# Substitutions in an antibody Fv against a DUF1127 domain-containing protein

The binder covered a largely helical surface of a DUF1127 domain-containing protein from Paracoccaceae. Acidic side chains lay there alongside hydrophobic ones, and a short glycine-leucine loop ran between helices. Nothing was measured experimentally: all structures and binding effects were computed predictions.

Target sequence: MHAAALSGPARSRTTTAANNTNHGLLLRVRAYFAGRRVERRTLEELGMTTNRELADLGLSRYDVPRIAALAGRQAAEKFLSA

Starting Fv: VH: QVQLQESGPGLVKPSETLSLTCTVSGFSVSSGIWHWVRQAPGKGLEWLGVILKRRSPLYNTPFTSRLTISVDTSKNQFSLKLSSVTAADTAVYYCARNDDNVLDHWGQGTLVTVSS VL: EIVLTQSPDFQSVTPKEKVTITCRASQSIGTNLHWYQQKPDQSPKLLIKHASTLESGIPSRFSGSGSGTDFTLTINSLEAEDAATYYCQQRTLMMWTFGQGTKLEIK

Predicted starting complex, target first:
């Protein structure tokens, strides 16, 4: 946007830059919570999964926190890209 | 006697969203673990992602931002959406069932061409 | 990420010969290596799971071996119907990868 040149003072450009910064911050906060929600749901899903079923997925119970964290990071990344 | 069948548009314009559905027969979609795999013409198999029984997805790293896999239990289907496509996304797309760390049942595949 | 590298990329072979295809993993994956066959214009078909276990319905001329990083698919007496592309596949922490493929053609 070059409206600062058309709409006048440097304050218009500063306001535009500040709005872009605030928009990015709000998106990152929303992405964080979207990621945490997906991480929790994945922990719940794999927590309901038996050890035998986990073995069928090639996982031990010990792997579950890392898989859930991965799912959460993917959800956050996806949110930021929308 | 599990059978999988991909369906969806065969032609998608660049920058639009590619959308495919896999219809599952002989098995409940809510009881399985489901994958999408693709193959560009003349190229190898590329894993895209998986959706777990309670709908938690995991995606291959390059596709994380553009790929969504979902399930529709009422139609016994699961779906793929890949946003912002380019010619590089032209491929045969396969749906497949996970069993014992392998993909034991595959759909027949559907060619999707990304072209203006 | 674990990379699977197959060798050779392409091989032209004579019927009834023994054919060996290799798959090398960039790090140890135990016996979590699986083989698929894809004939022209068909979807992939599972041949061997867990490095050496033959899937039901697959002819006994197919066998697999290996563990760790080095794996081999063997076709003991090649038949014309075995002309196909062969892929190895692994899964680590729900991240799945395939080798680049080995295409076999019959002379």
């Amino acid at each position: 946007m070059h409206a600062a040149a058309l709409s006048g003072p440097a304050r218009s450009r500063t306001t535009t830059a500040a709005n872009n910064t605030n928009h990015g911050l709000l998106l990152r906060v929303r992405a964080y919570f979207a990621g945490r929600r997906v991480e929790r749901r994945t922990l719940e899903e794999l927590g309901m999964t038996t050890n035998r079923e986990l073995a069928d997925l090639g996982l031990s119970r010990y792997d579950v926190p890392r898989i859930a964290a991965l799912a959460g990071r993917q959800a956050a990344e996806k949110f930021l890209s929308a | 006697q599990v059978q999988l069948q991909e369906s969806g548009p065969g032609l998608v314009k660049p920058s639009e969203t590619l959308s495919l559905t896999c219809t599952v027969s002989g098995f409940s979609v809510s009881s399985g673990i489901w994958h999408w795999v693709r193959q560009a013409p003349g190229k190898g198999l590329e894993w895209l992602g998986v959706i777990l029984k309670r709908r938690s997805p995991l995606y291959n790293t390059p596709f994380t931002s553009r790929l969504t896999i979902s399930v529709d239990t009422s139609k016994n289907q699961f779906s793929l959406k890949l946003s912002s496509v380019t010619a590089a996304d032209t491929a045969v797309y396969y749906c497949a069932r996970n069993d014992d760390n392998v993909l034991d049942h595959w759909g027949q595949g559907t060619l999707v061409t990304v072209s203006s | 990420e674990i990379v699977l590298t197959q060798s050779p990329d392409f091989q032209s072979v004579t019927p009834k010969e023994k054919v060996t295809i290799t798959c090398r993993a960039s790090q140890s994956i135990g016996t979590n290596l699986h083989w698929y066959q894809q004939k022209p214009d068909q979807s992939p078909k599972l041949l061997i799971k867990h490095a050496s276990t033959l899937e039901s319905g697959i002819p006994s001329r197919f066998s697999g071996s290996g563990s760790g990083t080095d794996f081999t698919l063997t076709i003991n007496s090649l038949e014309a119907e075995d002309a196909a592309t062969y892929y190895c596949q692994q899964r680590t922490l729900m991240m799945w990868t395939f080798g680049q493929g080995t295409k076999l053609e019959i002379k």

The prefixes H: and L: mark the binder's heavy and light chains, and target residues carry no prefix. Numbering is sequential along each chain. Each mutant was made from, and compared with, the best design so far, called the incumbent.

## 1. Mutant at H:Tyr59

For the mutant with phenylalanine in place of H:Tyr59, predicted binding stayed about the same. Both CDR-H2 residues lay against Gln74 and Lys78 and made a backbone hydrogen bond to Gln74, so the tyrosine hydroxyl appeared dispensable. The starting design remained the incumbent.

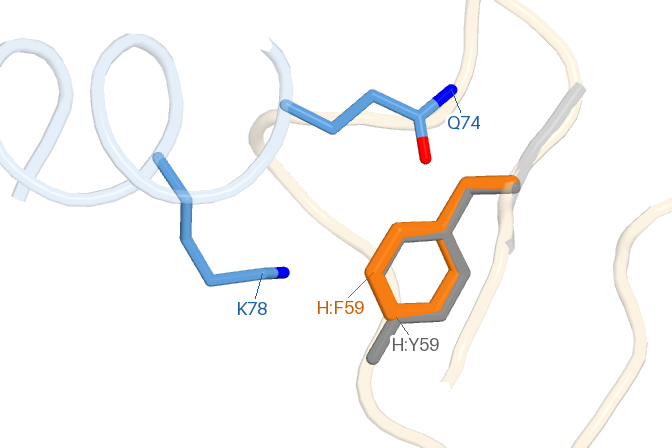
Phenylalanine (orange) in place of H:Tyr59 (gray), with target residues Gln74 and Lys78 (blue). In every panel, a dashed line is a polar contact in that particular model; a bond that most other predictions lack is treated as absent in the text.

## 2. Mutant at H:Leu52, H:Asn101 and L:Leu93

Lysine in place of H:Leu52, phenylalanine in place of H:Asn101 and valine in place of L:Leu93 had a strongly unfavorable predicted effect. In the incumbent, H:Leu52 rested on Glu45, H:Asn101 hydrogen-bonded to the backbones of Asp56 and Gly58, and L:Leu93 contacted Asp63 and Ile67. The mutant could not be placed reliably on the target, and the loss could not be assigned to one substitution.

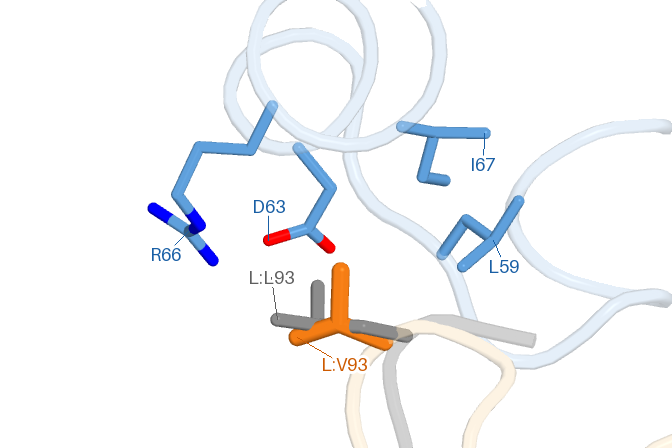
Valine in place of L:Leu93, with Leu59, Asp63, Arg66 and Ile67.

## 3. Mutant at L:Met94

Glycine in place of L:Met94 gave a binder predicted to be about as tight as the incumbent. The CDR-L3 methionine had packed against Leu59 and Ile67, which glycine only grazed. CDR-H2 lost some contacts with Glu45, while H:Arg55 engaged Arg41 and formed a salt bridge with Glu44, possibly in compensation. Methionine was retained.

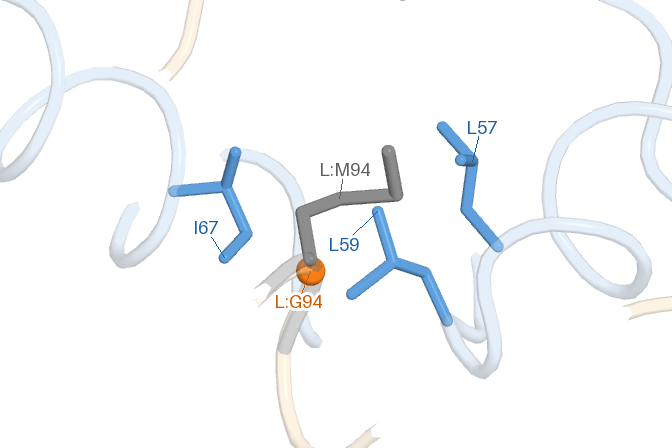
Glycine in place of L:Met94, with Leu57, Leu59 and Ile67.

## 4. Mutant at H:Ser56

Once glycine was introduced in place of H:Ser56, predicted binding weakened. Serine had hydrogen-bonded to Glu45 through both backbone and hydroxyl, whereas glycine made no lasting contact. H:Arg55 gained packing against Glu45, but that glutamate lost its contact with H:Leu52 and its bonds from the backbones of H:Lys53 and H:Arg54. The serine probably helped organize CDR-H2 around the carboxylate.

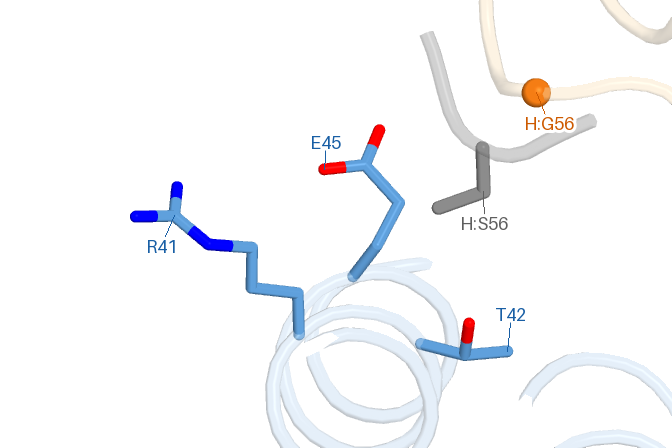
Glycine in place of H:Ser56, with Arg41, Thr42 and Glu45.

## 5. Mutant at H:Leu52, H:Asn98 and L:Leu93

With glycine in place of H:Leu52, methionine in place of H:Asn98 and glycine in place of L:Leu93, predicted binding deteriorated sharply. No dependable model of the complex emerged. Both leucines had supplied packing that glycine cannot offer, while H:Asn98 had only skimmed Asp56 and Leu57. Lost packing was a plausible cause, although the three effects were not separated.

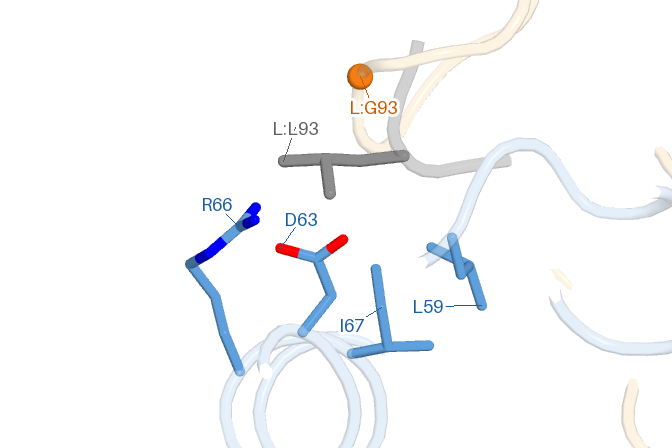
Glycine in place of L:Leu93, with Leu59, Asp63, Arg66 and Ile67.

## 6. Mutant at L:Met95

Glutamine in place of L:Met95 was roughly neutral for computed binding and was not kept. Methionine brushed Leu70, and glutamine brushed Leu70 and Gln74. So lightly engaged a CDR-L3 position could apparently accept a polar side chain of similar length.

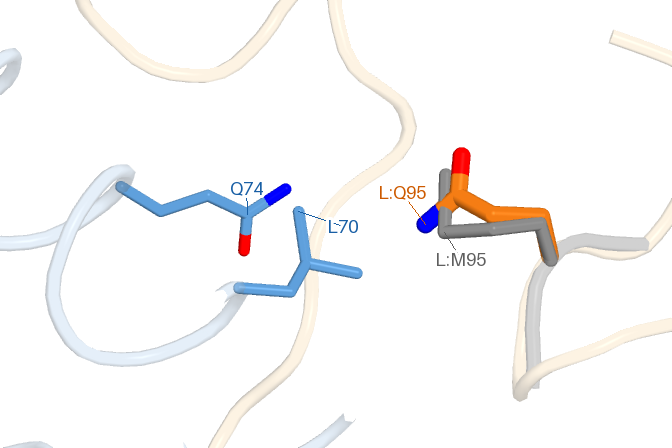
Glutamine in place of L:Met95, with Leu70 and Gln74.

## 7. Mutant at H:Asn98

Tyrosine in place of H:Asn98 produced a binder expected to be about as tight as the incumbent. Where the CDR-H3 asparagine had made only marginal contact, tyrosine packed against Leu57 and hydrogen-bonded to its backbone. The salt bridge from H:Lys53 to Glu53 and the packing of L:Met94 against Ile67 disappeared, perhaps cancelling the gain. Asparagine stayed.

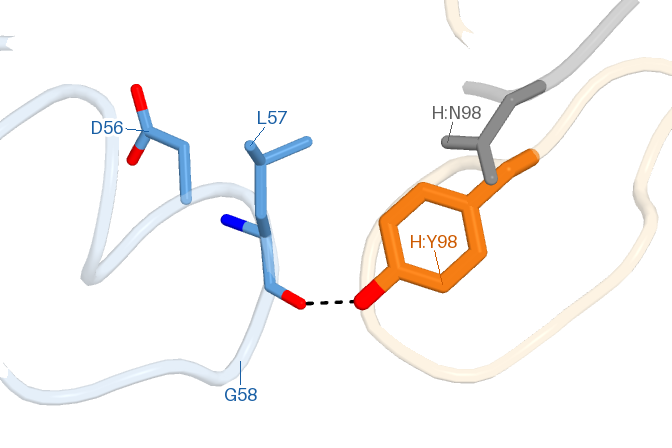
Tyrosine in place of H:Asn98, with Asp56, Leu57 and Gly58.

## 8. Mutant at H:Leu52

Once asparagine stood in place of H:Leu52, the Fv was predicted to bind far more weakly. Leucine had lain against Glu45, whereas the mutant had no well-defined binding mode. Asparagine is similar in size but polar, which suggested that CDR-H2 needed hydrophobic bulk here. The combinations carrying lysine or glycine at this position were consistent with that reading.

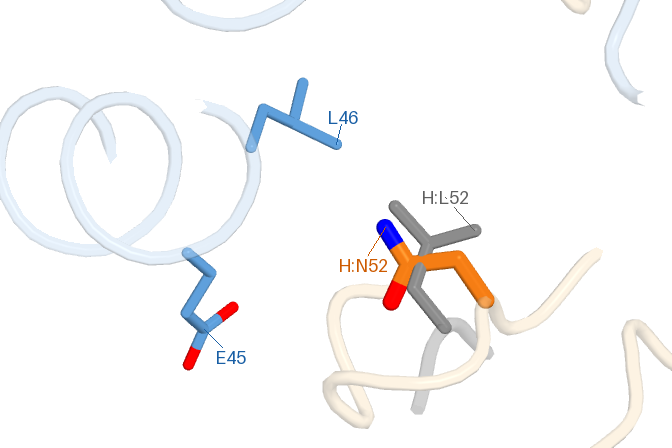
Asparagine in place of H:Leu52, with Glu45 and Leu46.

## 9. Mutant at H:Ser56, H:Tyr59 and H:Asn101

For the mutant with lysine in place of H:Ser56, histidine in place of H:Tyr59 and lysine in place of H:Asn101, computed binding deteriorated greatly. The original residues had hydrogen-bonded to Glu45, Gln74, Asp56 and Gly58, but the new contacts were too uncertain to describe. Long lysines may have fitted poorly where short polar residues had sat, though no substitution was isolated.

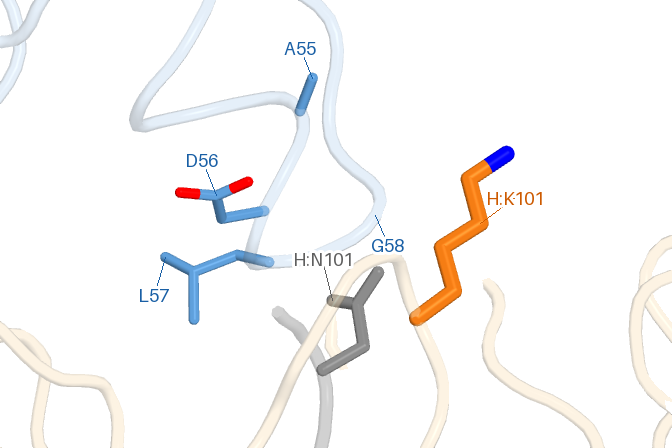
Lysine in place of H:Asn101, with Ala55, Asp56, Leu57 and Gly58.

## 10. Mutant at H:Ser56

Tryptophan in place of H:Ser56 was unfavorable for predicted binding. The indole hydrogen-bonded to Glu45 and packed against it and Leu46, and H:Ser65 gained a backbone bond to Ser81. However, Glu45 lost its backbone bonds from this position, H:Lys53 and H:Arg54, along with its H:Leu52 contact. Taken with the glycine result, this suggested that the loop needed a small hydrogen-bonding side chain.

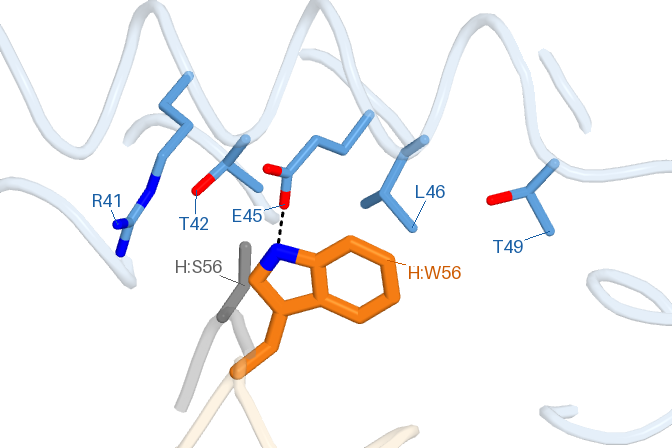
Tryptophan in place of H:Ser56, with Arg41, Thr42, Glu45, Leu46 and Thr49.

## 11. Mutant at H:Arg54, H:Leu58 and H:Tyr59

Tyrosine in place of H:Arg54, proline in place of H:Leu58 and phenylalanine in place of H:Tyr59 gave a binder predicted to be much looser than the incumbent. H:Arg54 had contacted Glu45 and Met48, and H:Leu58 had covered Leu70 and Ala71. The mutant complex could not be modelled reliably. Phenylalanine alone had been neutral, so suspicion fell on the other two substitutions. Proline, for instance, restricts the backbone and might have distorted CDR-H2.

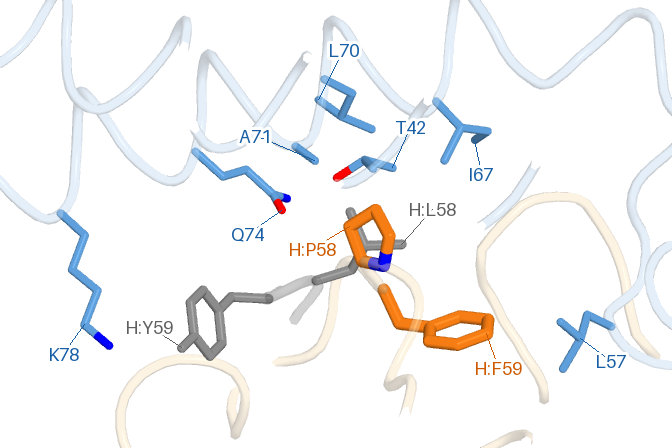
Proline in place of H:Leu58 and phenylalanine in place of H:Tyr59, with target residues including Leu70, Ala71, Gln74 and Lys78.

## 12. Mutant at H:Pro57

Once threonine was introduced in place of H:Pro57, predicted binding became much tighter, and this mutant became the incumbent. Both residues made only glancing contact with Ala71 and Gln74, so local contacts did not explain the gain. Elsewhere, H:Asn98 acquired a hydrogen bond to the Asp56 backbone. Removing the proline ring may have let CDR-H2 settle more comfortably.

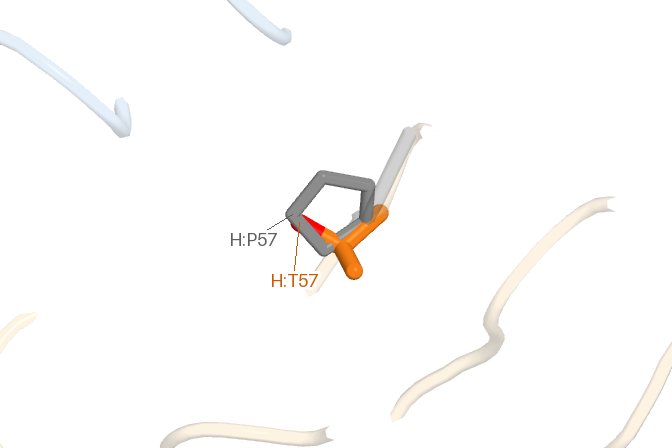
Threonine in place of H:Pro57, with no target residue near enough to be drawn.

## 13. Mutant at H:Ile33

With valine in place of H:Ile33, predicted binding improved, and the substitution was carried forward. Both CDR-H1 side chains packed against Leu57, leaving no clear explanation in the contacts. Valine, also branched and hydrophobic but one carbon smaller, perhaps fitted more easily.

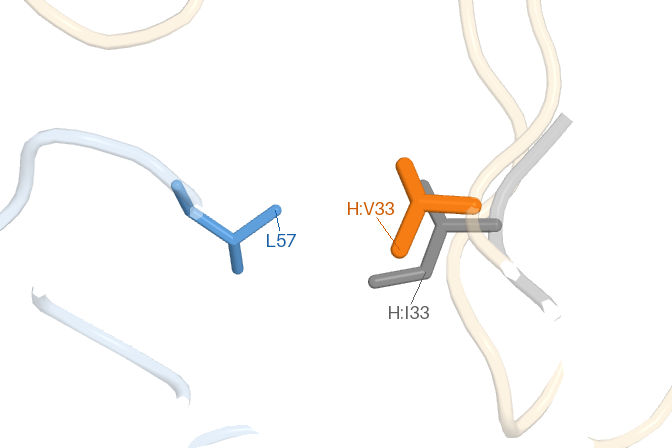
Valine in place of H:Ile33, with Leu57.

## 14. Mutant at H:Lys53, H:Arg54 and H:Thr57

Histidine in place of H:Lys53, threonine in place of H:Arg54 and leucine in place of H:Thr57 were together unfavorable for computed binding and were not kept. Histidine lay against Glu45 and Thr49, threonine hydrogen-bonded to Glu45, and leucine remained peripheral. The Glu53 salt bridge, two backbone bonds to Glu45 and the Met48 contact were lost, as was packing by H:Leu52 and L:Met94. H:Arg55 gained contacts with Arg41 but brought like charges together. Any of these changes could have contributed.

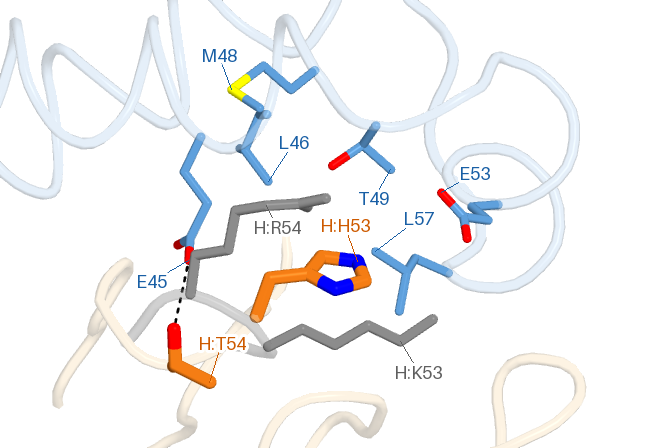
Histidine in place of H:Lys53 and threonine in place of H:Arg54, with target residues including Glu45, Met48, Thr49 and Glu53.

## 15. Mutant at L:Thr92

Isoleucine in place of L:Thr92 yielded a binder of about the same predicted strength, and the incumbent stood. Neither CDR-L3 residue touched the target consistently, which probably explained the tolerance.

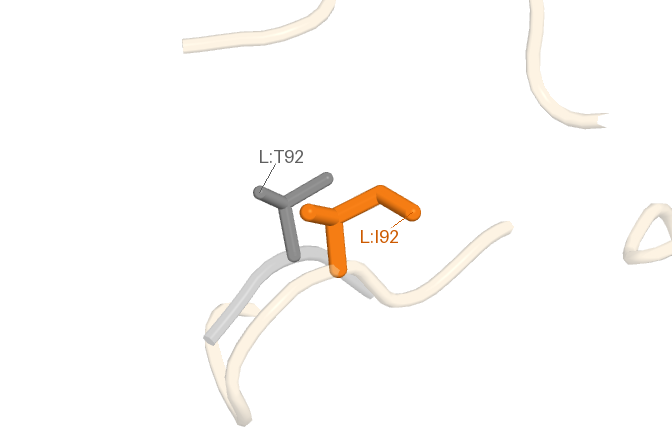
Isoleucine in place of L:Thr92, with no target residue near enough to be drawn.

## 16. Mutant at H:Arg55, L:Arg91 and L:Thr92

Once the Fv carried glycine in place of H:Arg55, glycine in place of L:Arg91 and serine in place of L:Thr92, predicted binding tightened, and all three were kept. H:Gly55, like the arginine, only grazed Glu45. L:Arg91 had hydrogen-bonded to the backbones of Leu57 and Gly58, a stretch that L:Gly91 and L:Ser92 touched only lightly. New backbone-to-backbone bonds joined L:Leu93 to Gly58 and L:Met94 to Leu57. L:Leu93 also exchanged packing against Ile67 for Leu59, and H:Asn101 lost its bond to Gly58. Smaller side chains may have let CDR-L3 approach the target loop, but no single substitution could be credited.

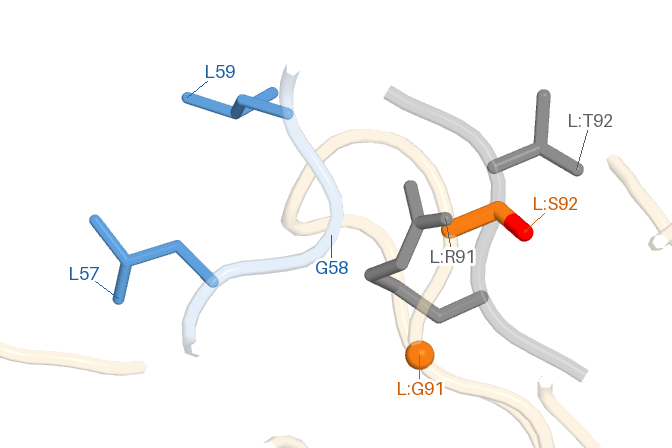
Glycine in place of L:Arg91 and serine in place of L:Thr92, with Leu57, Gly58 and Leu59.

## The final design and the target's preferences

Mutant 16 was the best overall and was predicted to bind far better than the starting Fv, with a confidently modelled interface. It carried H:Val33, H:Gly55, H:Thr57, L:Gly91 and L:Ser92.

Final Fv: VH: QVQLQESGPGLVKPSETLSLTCTVSGFSVSSGVWHWVRQAPGKGLEWLGVILKRGSTLYNTPFTSRLTISVDTSKNQFSLKLSSVTAADTAVYYCARNDDNVLDHWGQGTLVTVSS VL: EIVLTQSPDFQSVTPKEKVTITCRASQSIGTNLHWYQQKPDQSPKLLIKHASTLESGIPSRFSGSGSGTDFTLTINSLEAEDAATYYCQQGSLMMWTFGQGTKLEIK

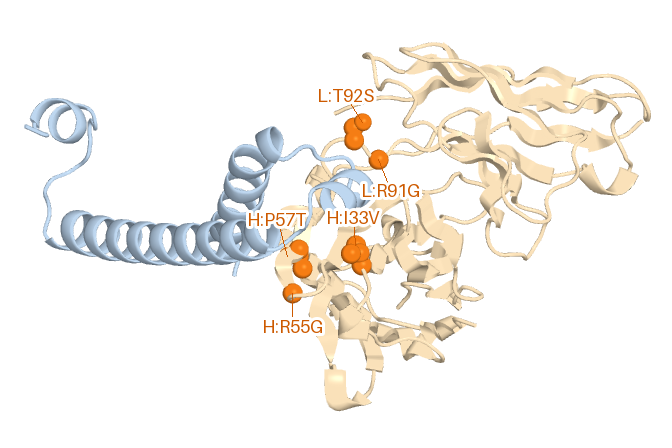
The final complex, with the target pale blue, the binder pale orange and side chains that differ from the start as orange spheres.

The predictions favored a CDR-H2 that held Glu45 through the backbones of H:Lys53, H:Arg54 and H:Ser56, supported by the small hydroxyl side chain of H:Ser56 and the hydrophobic H:Leu52. The positive H:Lys53 paired with Glu53, H:Leu58 covered Leu70 and Ala71, and an aromatic ring at H:59 met Gln74 and Lys78. Framework residues H:Thr64 and H:Leu67 added backbone bonds to Lys78. Threonine was strongly preferred to proline at H:57, despite little direct contact.

From Asp56 to Leu59, the predictions favored compact hydrophobic packing by H:Val33 and hydrogen bonds to the target backbone from H:Asn98, H:Asn101, L:Leu93 and L:Met94, with the last two also packing against Leu59. Small residues at H:55, L:91 and L:92 were favored as a set.

The predictions argued against polar asparagine at H:52 and against either glycine or bulky tryptophan at H:56. Large residues at H:101, proline at H:58, smaller residues at L:93 and replacement of H:Lys53 and H:Arg54 also warranted caution, although these were tested only in combinations.